An isoleucine stands out among the glutamates of this binding site, a hydrophobic side chain near the point where a helix ends and the chain turns into an acidic strand. It belongs to the target, a thioredoxin family protein from the Terrabacteria group, and the binder is a 123-residue nanobody. Every structure and outcome here is computed, with nothing measured at the bench.

Target sequence: MGLFGFGKKKEEKAAAPCACGEDAPQMKAEPCGCGGARQVKVLGAGCKKCHELNENAQAAIAELGLEAELEYITDMDRVMGYGAMSLPALVVDGKVVSAGMVLTPAEVAAYLR

Starting nanobody: QVQLQESGGGLVQAGGSLRVSCAASGRTDGIYFMAWFRQAPGKEREFLAAMLPGDRPVYGDSVRGRFTISRDYAKNSVDLQLDGLRPEDTAVYYCAAFLVRKSGGTLRFRPYWGQGTQVTVSS

Folding the sequences together gives this model.
Amino acid sequence: MGLFGFGKKKEEKAAAPCACGEDAPQMKAEPCGCGGARQVKVLGAGCKKCHELNENAQAAIAELGLEAELEYITDMDRVMGYGAMSLPALVVDGKVVSAGMVLTPAEVAAYLR
Amino acid sequence: QVQLQESGGGLVQAGGSLRVSCAASGRTDGIYFMAWFRQAPGKEREFLAAMLPGDRPVYGDSVRGRFTISRDYAKNSVDLQLDGLRPEDTAVYYCAAFLVRKSGGTLRFRPYWGQGTQVTVSS
């Protein structure tokens, strides 16, 4: 929770960008809140390739200037719950968008656009 | 609360150089990485460069080879050297600091933006 006052954080709308200001025409945005944050997960078994994809996802978030959550998941029960057939895998807003590849930052950014 | 101070903008002739600087102050312990963007009138904000953890620079395609990001530990700043400037580089240049909050295995990134510094390149 921190002291900066995030306010309400329970929005589940995954694809909507946050728009700070008076008008947010693209979505029902919280002002710079959780509703606009992209949900990014990297699924892996803890290998070097899996760590590399996680680092590349961070670079993609930087390139896009996004408010985002990034979770690196290595618990195999959780990994299997996403239905990815190979690792490492990238999950964007609940959908497995890549599996079995170490995407470059530019490739990850394309999926976050 | 983190505060960002951009400086170094101004008017320069085509082919010239400028160095823009972004100094972070206040609550800087949560900053995970810093980045530079620009926005010209009527255009979307464009990524220029980021200094990722471990002093790893990343550059946007449009400026690769011309712009150089660096960290100045003495000034607690992240600087962008702008070389080979062209009139189409005219824009407001924005610094961003990405603060991170860690919760379990999840990192939550939130960008904080400076007010920008104007760079104008005359033809």

At the start, the nanobody's F33, F47, L52 and F98 cover the target's helix and turn between A59 and G65. Its CDR3 loop follows the strand, where binder L107 and F109 make backbone hydrogen bonds with target L70 and A68. Each design mutates the running best, initially this nanobody, and is compared with it.

## Design 1: G105->S

The binder's G105, in CDR3, only grazes target L70, E71 and Y72. What happens when it becomes serine?

Prediction: The design ranks better and becomes the running best. S105 rests against target E71 and hydrogen bonds to it. A small hydroxyl group probably suits this carboxylate, to which glycine offers no side chain.

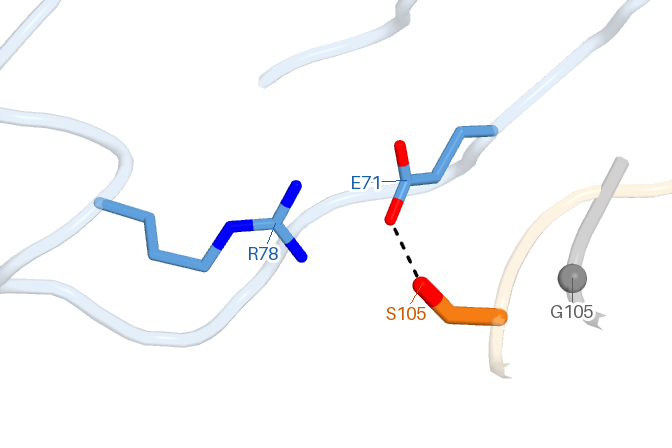
G105->S near target E71 and R78, with the old residue in gray, the new side chain in orange and target residues in blue. These views use one predicted model apiece and draw its polar contacts as dashes; the text goes by what most predictions agree on, which may be fewer bonds.

## Design 2: F98->H

Binder F98 lies against target A62 and G65, at the end of the helix. How does histidine fare there?

Prediction: Predicted affinity rises, and H98 joins S105 in the running best. The histidine contacts target I61 and G65 and hydrogen bonds to the backbone of L66. Binder F33 gains contact with target I61 and binder P111 with target G65, while binder F47 leaves target A62. The likely advantage is a ring that still covers the turn but also satisfies a polar backbone group.

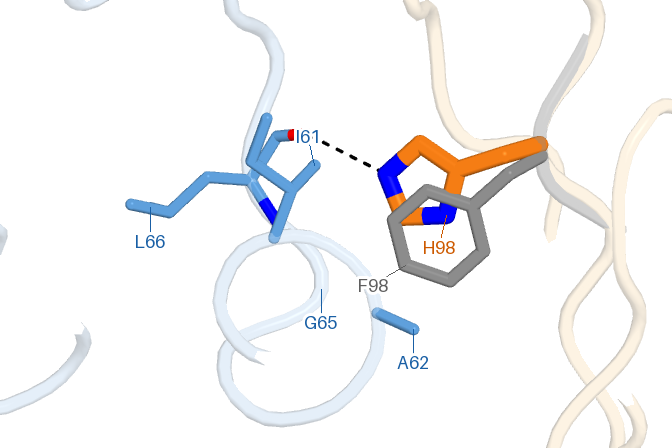
F98->H beside target I61, A62, G65 and L66, with the old binder laid onto the new pose.

## Design 3: T106->I

Binder T106 touches target E69 and hydrogen bonds to E71. What does isoleucine, also branched but without a hydroxyl, do here?

Prediction: It ranks about the same, so the running best keeps T106. The pose shifts, and I106 leans on both glutamates. The added packing may offset the lost hydrogen bond.

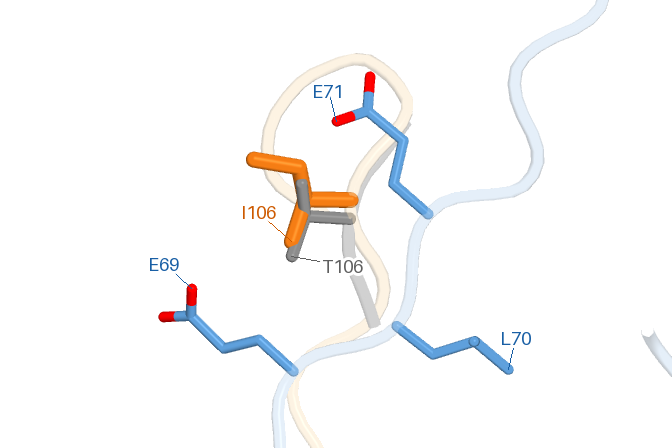
T106->I beside target E69, L70 and E71.

## Design 4: F33->W + A35->K + Y112->N

Binder F33 sits against target I61 and A62, binder A35 has no lasting target contact, and binder Y112 skims target A24. What follows from making them tryptophan, lysine and asparagine?

Prediction: The design ranks far worse and is set aside. No reliable pose emerges. Tryptophan could crowd the helix, or lysine could disturb the nanobody's fold, but the mutations' effects cannot be separated.

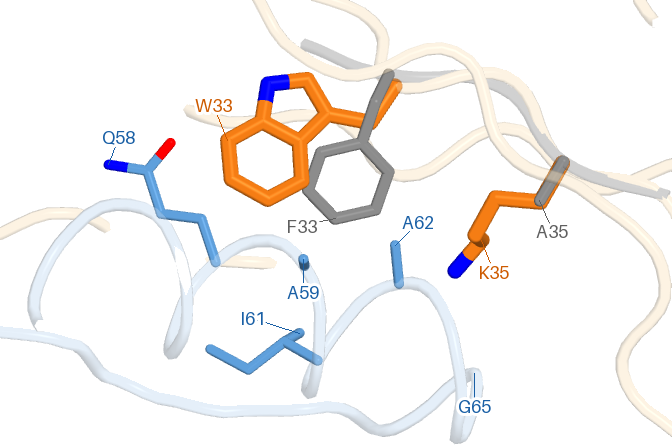
F33->W + A35->K laid onto the earlier design's pose, near target Q58, A59, I61, A62 and G65.

## Design 5: R108->Y

Binder R108 forms a salt bridge with target E67 and lies along E69. What if tyrosine takes its place?

Prediction: Predicted affinity is essentially unchanged, and R108 stays. In a shifted pose, Y108 still meets target E69, while binder T106 moves its packing from target E69 to E71. The salt bridge seems to contribute little, perhaps because water competes for the charges.

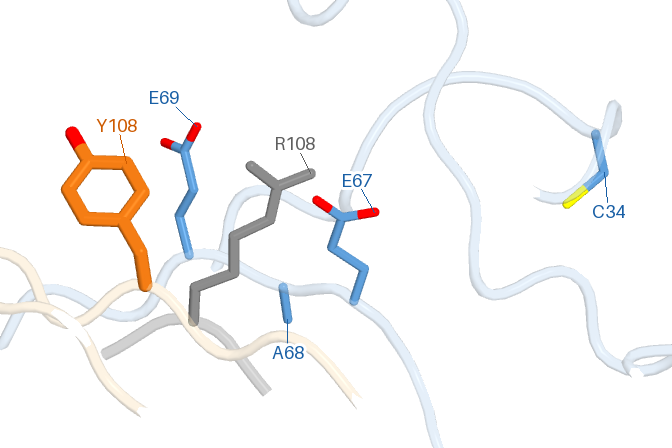
R108->Y near target C34, E67, A68 and E69.

## Design 6: Y32->W + R101->K + S105->R

Binder Y32 hydrogen bonds to target Q58, binder R101 forms a salt bridge with target D23, and binder S105 hydrogen bonds to target E71. How do tryptophan, lysine and arginine compare?

Prediction: Together they are predicted to destabilize the complex, and none is kept. W32 preserves the bond to target Q58, but K101 loses the salt bridge. R105 touches target E71 without the hydrogen bond and brings its positive charge near target R78. Either the lost bonds or the repulsion could be responsible.

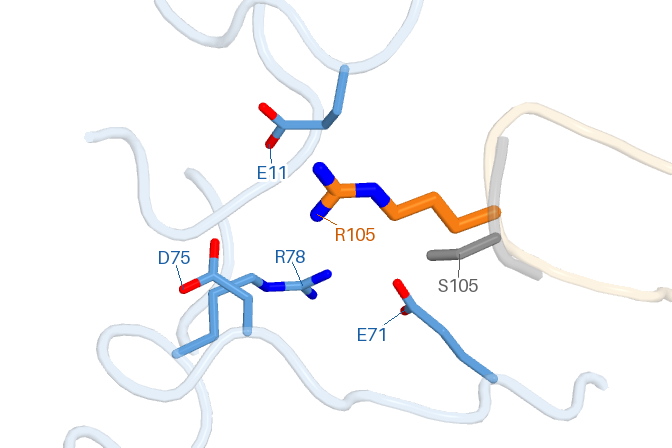
S105->R near target E11, E71, D75 and R78, with the old binder laid onto the new pose.

## Design 7: L52->N

In the binder's CDR2, L52 rests on target A59. What comes of asparagine, similar in size but polar?

Prediction: Predicted affinity falls sharply, so L52 remains. N52 hardly reaches target A59. Binder F33 loses target I61, and binder S105 stops packing against target E71, though it gains a backbone bond to target Y72 and binder F109 reaches target Q58. The alanine's methyl group probably needs a hydrophobic partner.

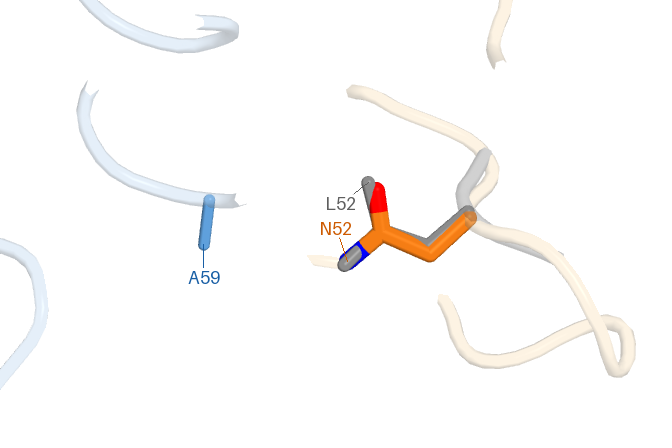
L52->N beside target A59, with the old binder laid onto the new pose.

## Design 8: Y112->S

Binder Y112, at the end of CDR3, makes only glancing contact with target A24. Does a change to serine matter?

Prediction: Serine ranks worse and is dropped. It finds no steady partner on the target, the pose shifts, and binder P111 loses target G65. The tyrosine may help hold CDR3 in position.

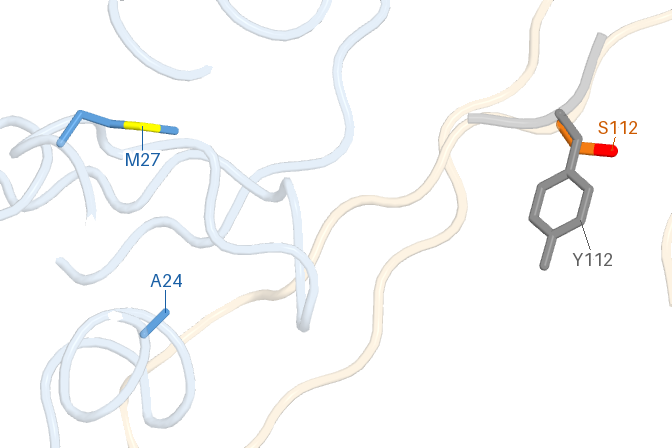
Y112->S near target A24 and M27.

## Design 9: Y112->G

Glycine removes the side chain altogether from binder Y112, which brushes target A24. How does the complex respond?

Prediction: The mutation is predicted to destabilize it, and the running best stands. G112 has no lasting target contact, and other contacts are unchanged. Losing so faint a touch does little to explain the result.

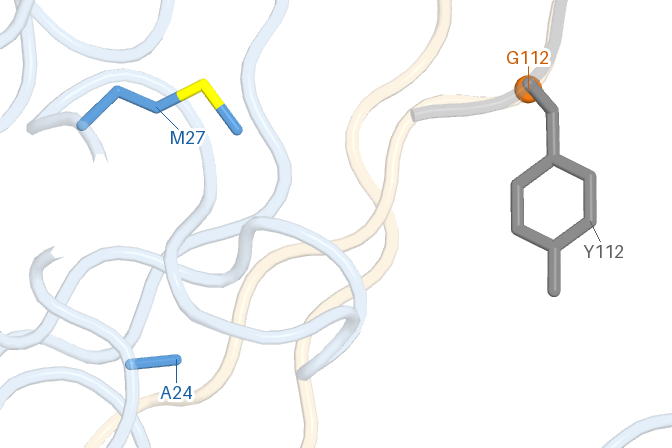
Y112->G with target A24 and M27.

## Design 10: R108->Q

Binder R108 pairs its charge with target E67 and touches E69. What about glutamine, which is polar but neutral?

Prediction: The two designs rank roughly level, and arginine is retained. Q108 lies against target E69 and hydrogen bonds to it. The pose shifts, with binder F33 trading target I61 for Q58. As with tyrosine, contact with target E69 survives and the positive charge appears dispensable.

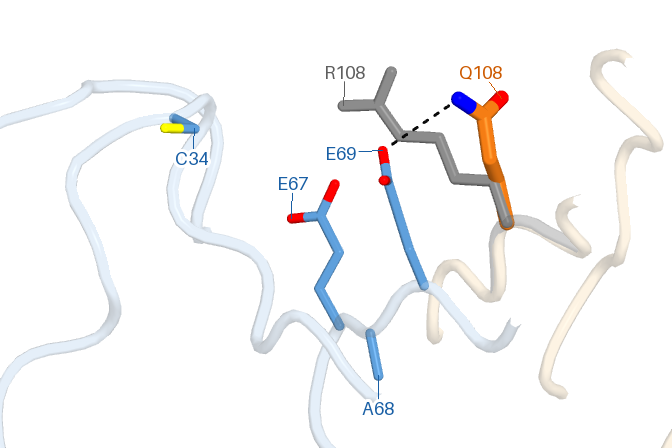
R108->Q near target C34, E67, A68 and E69.

## Design 11: G26->E + F33->V + T106->V

Binder G26 has no steady target partner, binder F33 covers target I61 and A62, and binder T106 meets target E69 and E71. What do a glutamate and two valines bring?

Prediction: A large fall in predicted affinity rules out the set. E26 stays off the target, and V33 loses target I61 and only grazes A62, which binder H98 now contacts. V106 touches both glutamates without a hydrogen bond. Since the similar isoleucine is tolerated at binder position 106, the CDR1 mutations at 26 and 33 are the likelier causes.

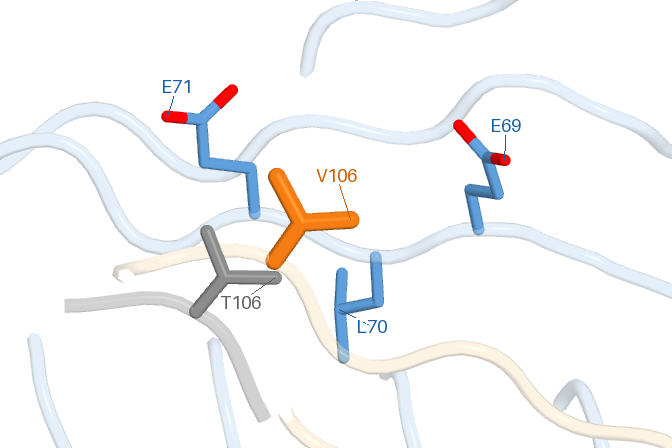
T106->V beside target E69, L70 and E71.

## Design 12: S105->H

Binder S105 nestles against target E71 and hydrogen bonds to it. How does a larger polar residue, histidine, do?

Prediction: It ranks worse, leaving serine in place. H105 still touches target E71, but the hydrogen bond is gone and the pose shifts. Glycine and arginine also lack that bond, suggesting that serine's short reach places a donor where the carboxylate can use it.

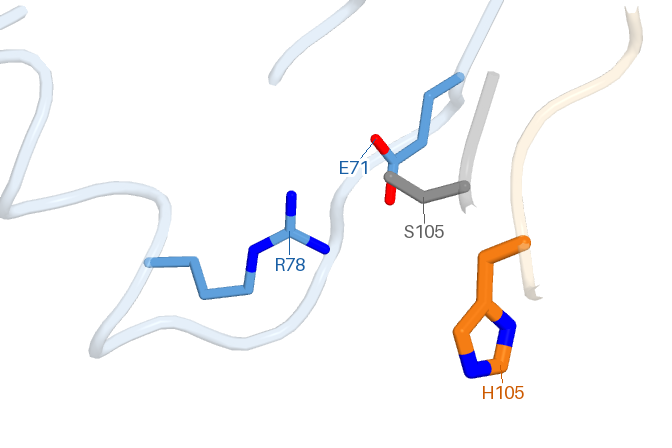
S105->H near target E71 and R78.

## Design 13: T106->S + L107->K + F109->A

Binder T106 contacts target E69 and E71, and binder L107 pairs its backbone with target L70. Binder F109 does likewise with target A68, while its ring presses on target I61 and L70. What happens with serine, lysine and alanine along this stretch?

Prediction: The combination is predicted to destabilize the complex severely and is discarded. Its pose is too uncertain to read. Alanine plausibly leaves target I61 uncovered, although the other mutations may also contribute.

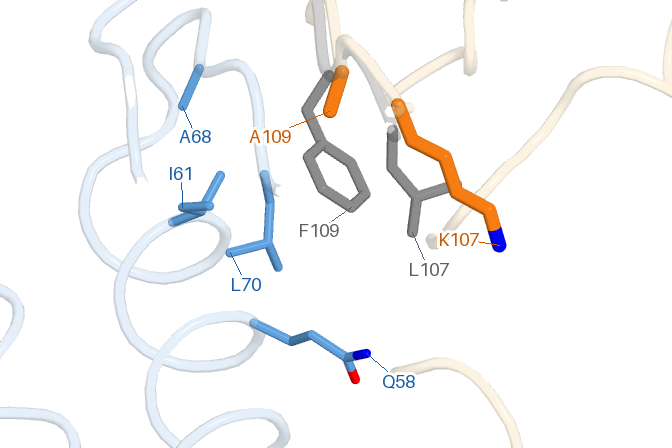
L107->K + F109->A with target Q58, I61, A68 and L70.

## Design 14: Y112->Q

Binder Y112 just reaches target A24. How does glutamine, a fairly long polar side chain, serve in its place?

Prediction: Predicted affinity falls, so tyrosine stays. The pose shifts, and Q112 makes no stable target contact. Serine, glycine and glutamine all trail tyrosine, hinting that its ring has a structural role that target contacts do not reveal.

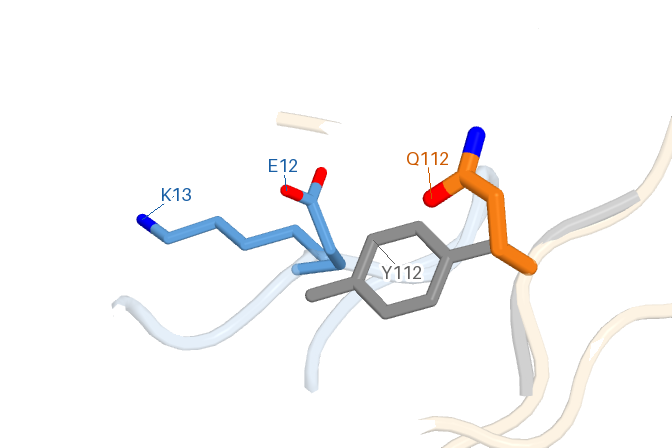
Y112->Q near target E12 and K13, with the old binder laid onto the new pose.

## Design 15: G26->F

Binder G26, in CDR1, makes no consistent contact with the target. What does a phenylalanine ring change?

Prediction: This design ranks far worse, and G26 is kept. F26 does not engage the target either, yet target Q58 loses its hydrogen bond with binder Y32 and gains contact with binder F33. Glycine may permit a CDR1 shape that larger residues disfavor, which would also fit the design containing G26->E.

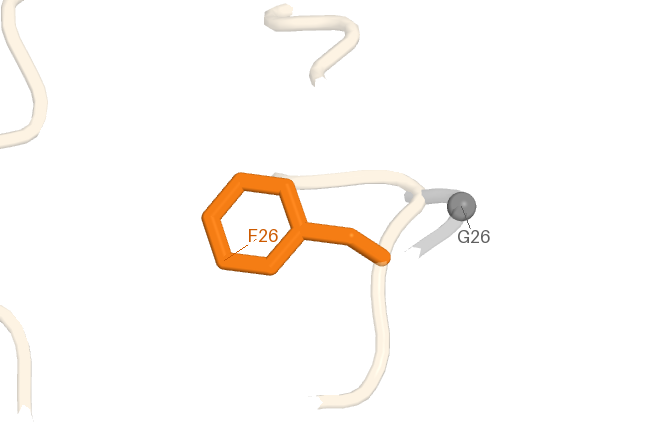
G26->F, with the old binder laid onto the new pose and no target residue close enough to draw.

## Design 16: R101->K + L107->S + P111->Y

Binder R101 forms a salt bridge with target D23, binder L107 bonds to the backbone of target L70, and binder P111 fits against target G65, L66 and E67. Where do lysine, serine and tyrosine leave the design?

Prediction: Predicted affinity falls steeply, and nothing is carried forward. There is no dependable pose to inspect. Tyrosine may be too bulky for proline's place against the turn, but no single mutation can be blamed.

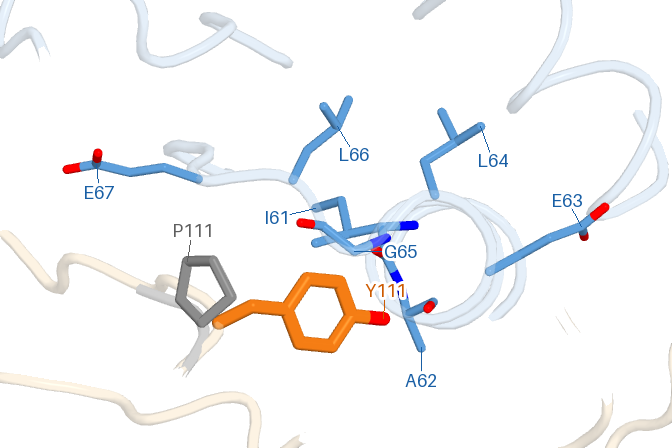
P111->Y laid onto the earlier design's pose, beside target residues I61 through E67.

## Design 17: T106->I + L107->M + F109->L

Binder T106 touches target E69 and hydrogen bonds to E71. Binder L107 and F109 pair with the target backbone at L70 and A68, and the phenylalanine ring covers target I61 and L70. What is the effect of isoleucine, methionine and leucine?

Prediction: The set is predicted to stabilize the complex and enters the running best. I106 lies against target E69 and E71, M107 and L109 keep the backbone bonds, and L109 contacts target I61 but not L70. Binder R110 gains packing against target E67, while binder Y32 loses its bond to target Q58 and binder P111 leaves target G65.

These hydrophobic side chains may fit the strand more comfortably, though the contacts give no clear explanation. T106->I alone makes little difference, so the gain presumably involves one or both of the other mutations.

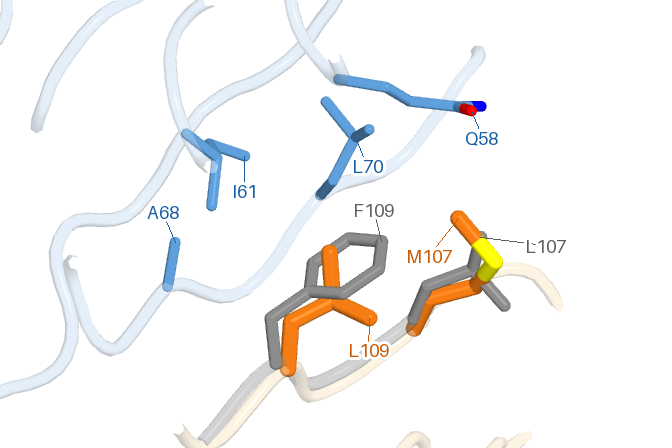
L107->M + F109->L with target Q58, I61, A68 and L70.

## What this target wants

The overall best is design 17, which carries F98->H + G105->S + T106->I + L107->M + F109->L. It ranks far better than the starting nanobody, and its interface is predicted with confidence.

Final sequence: QVQLQESGGGLVQAGGSLRVSCAASGRTDGIYFMAWFRQAPGKEREFLAAMLPGDRPVYGDSVRGRFTISRDYAKNSVDLQLDGLRPEDTAVYYCAAHLVRKSGSIMRLRPYWGQGTQVTVSS

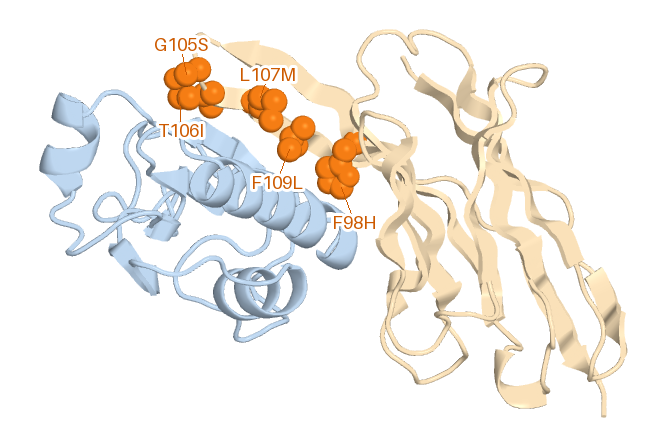
The whole final complex, with the target in pale blue, the binder in pale orange and the side chains that differ from the start as orange spheres.

The predictions favor hydrophobic cover for the target's helix: binder L52 on target A59, binder F33 on target I61 and A62, and binder F37 and F47 against target E63. Along the strand, they favor backbone pairing through binder positions 107 and 109, with sizeable nonpolar side chains at both and the latter reaching target I61.

The clearest predicted gains from single mutations involve well-placed polar groups: binder H98 for the backbone of target L66, and the small binder S105 for target E71. Despite the acidic surface, binder position 108 does about as well with tyrosine or glutamine as with arginine, and position 106 accepts threonine or isoleucine.

On the binder, the predictions argue against polar asparagine at 52, bulk at 105, and replacing G26 or Y112, however little those two touch the target. Large size changes at 33, 109 or 111 and polar residues at 107 also look risky, though that evidence comes only from combined mutations.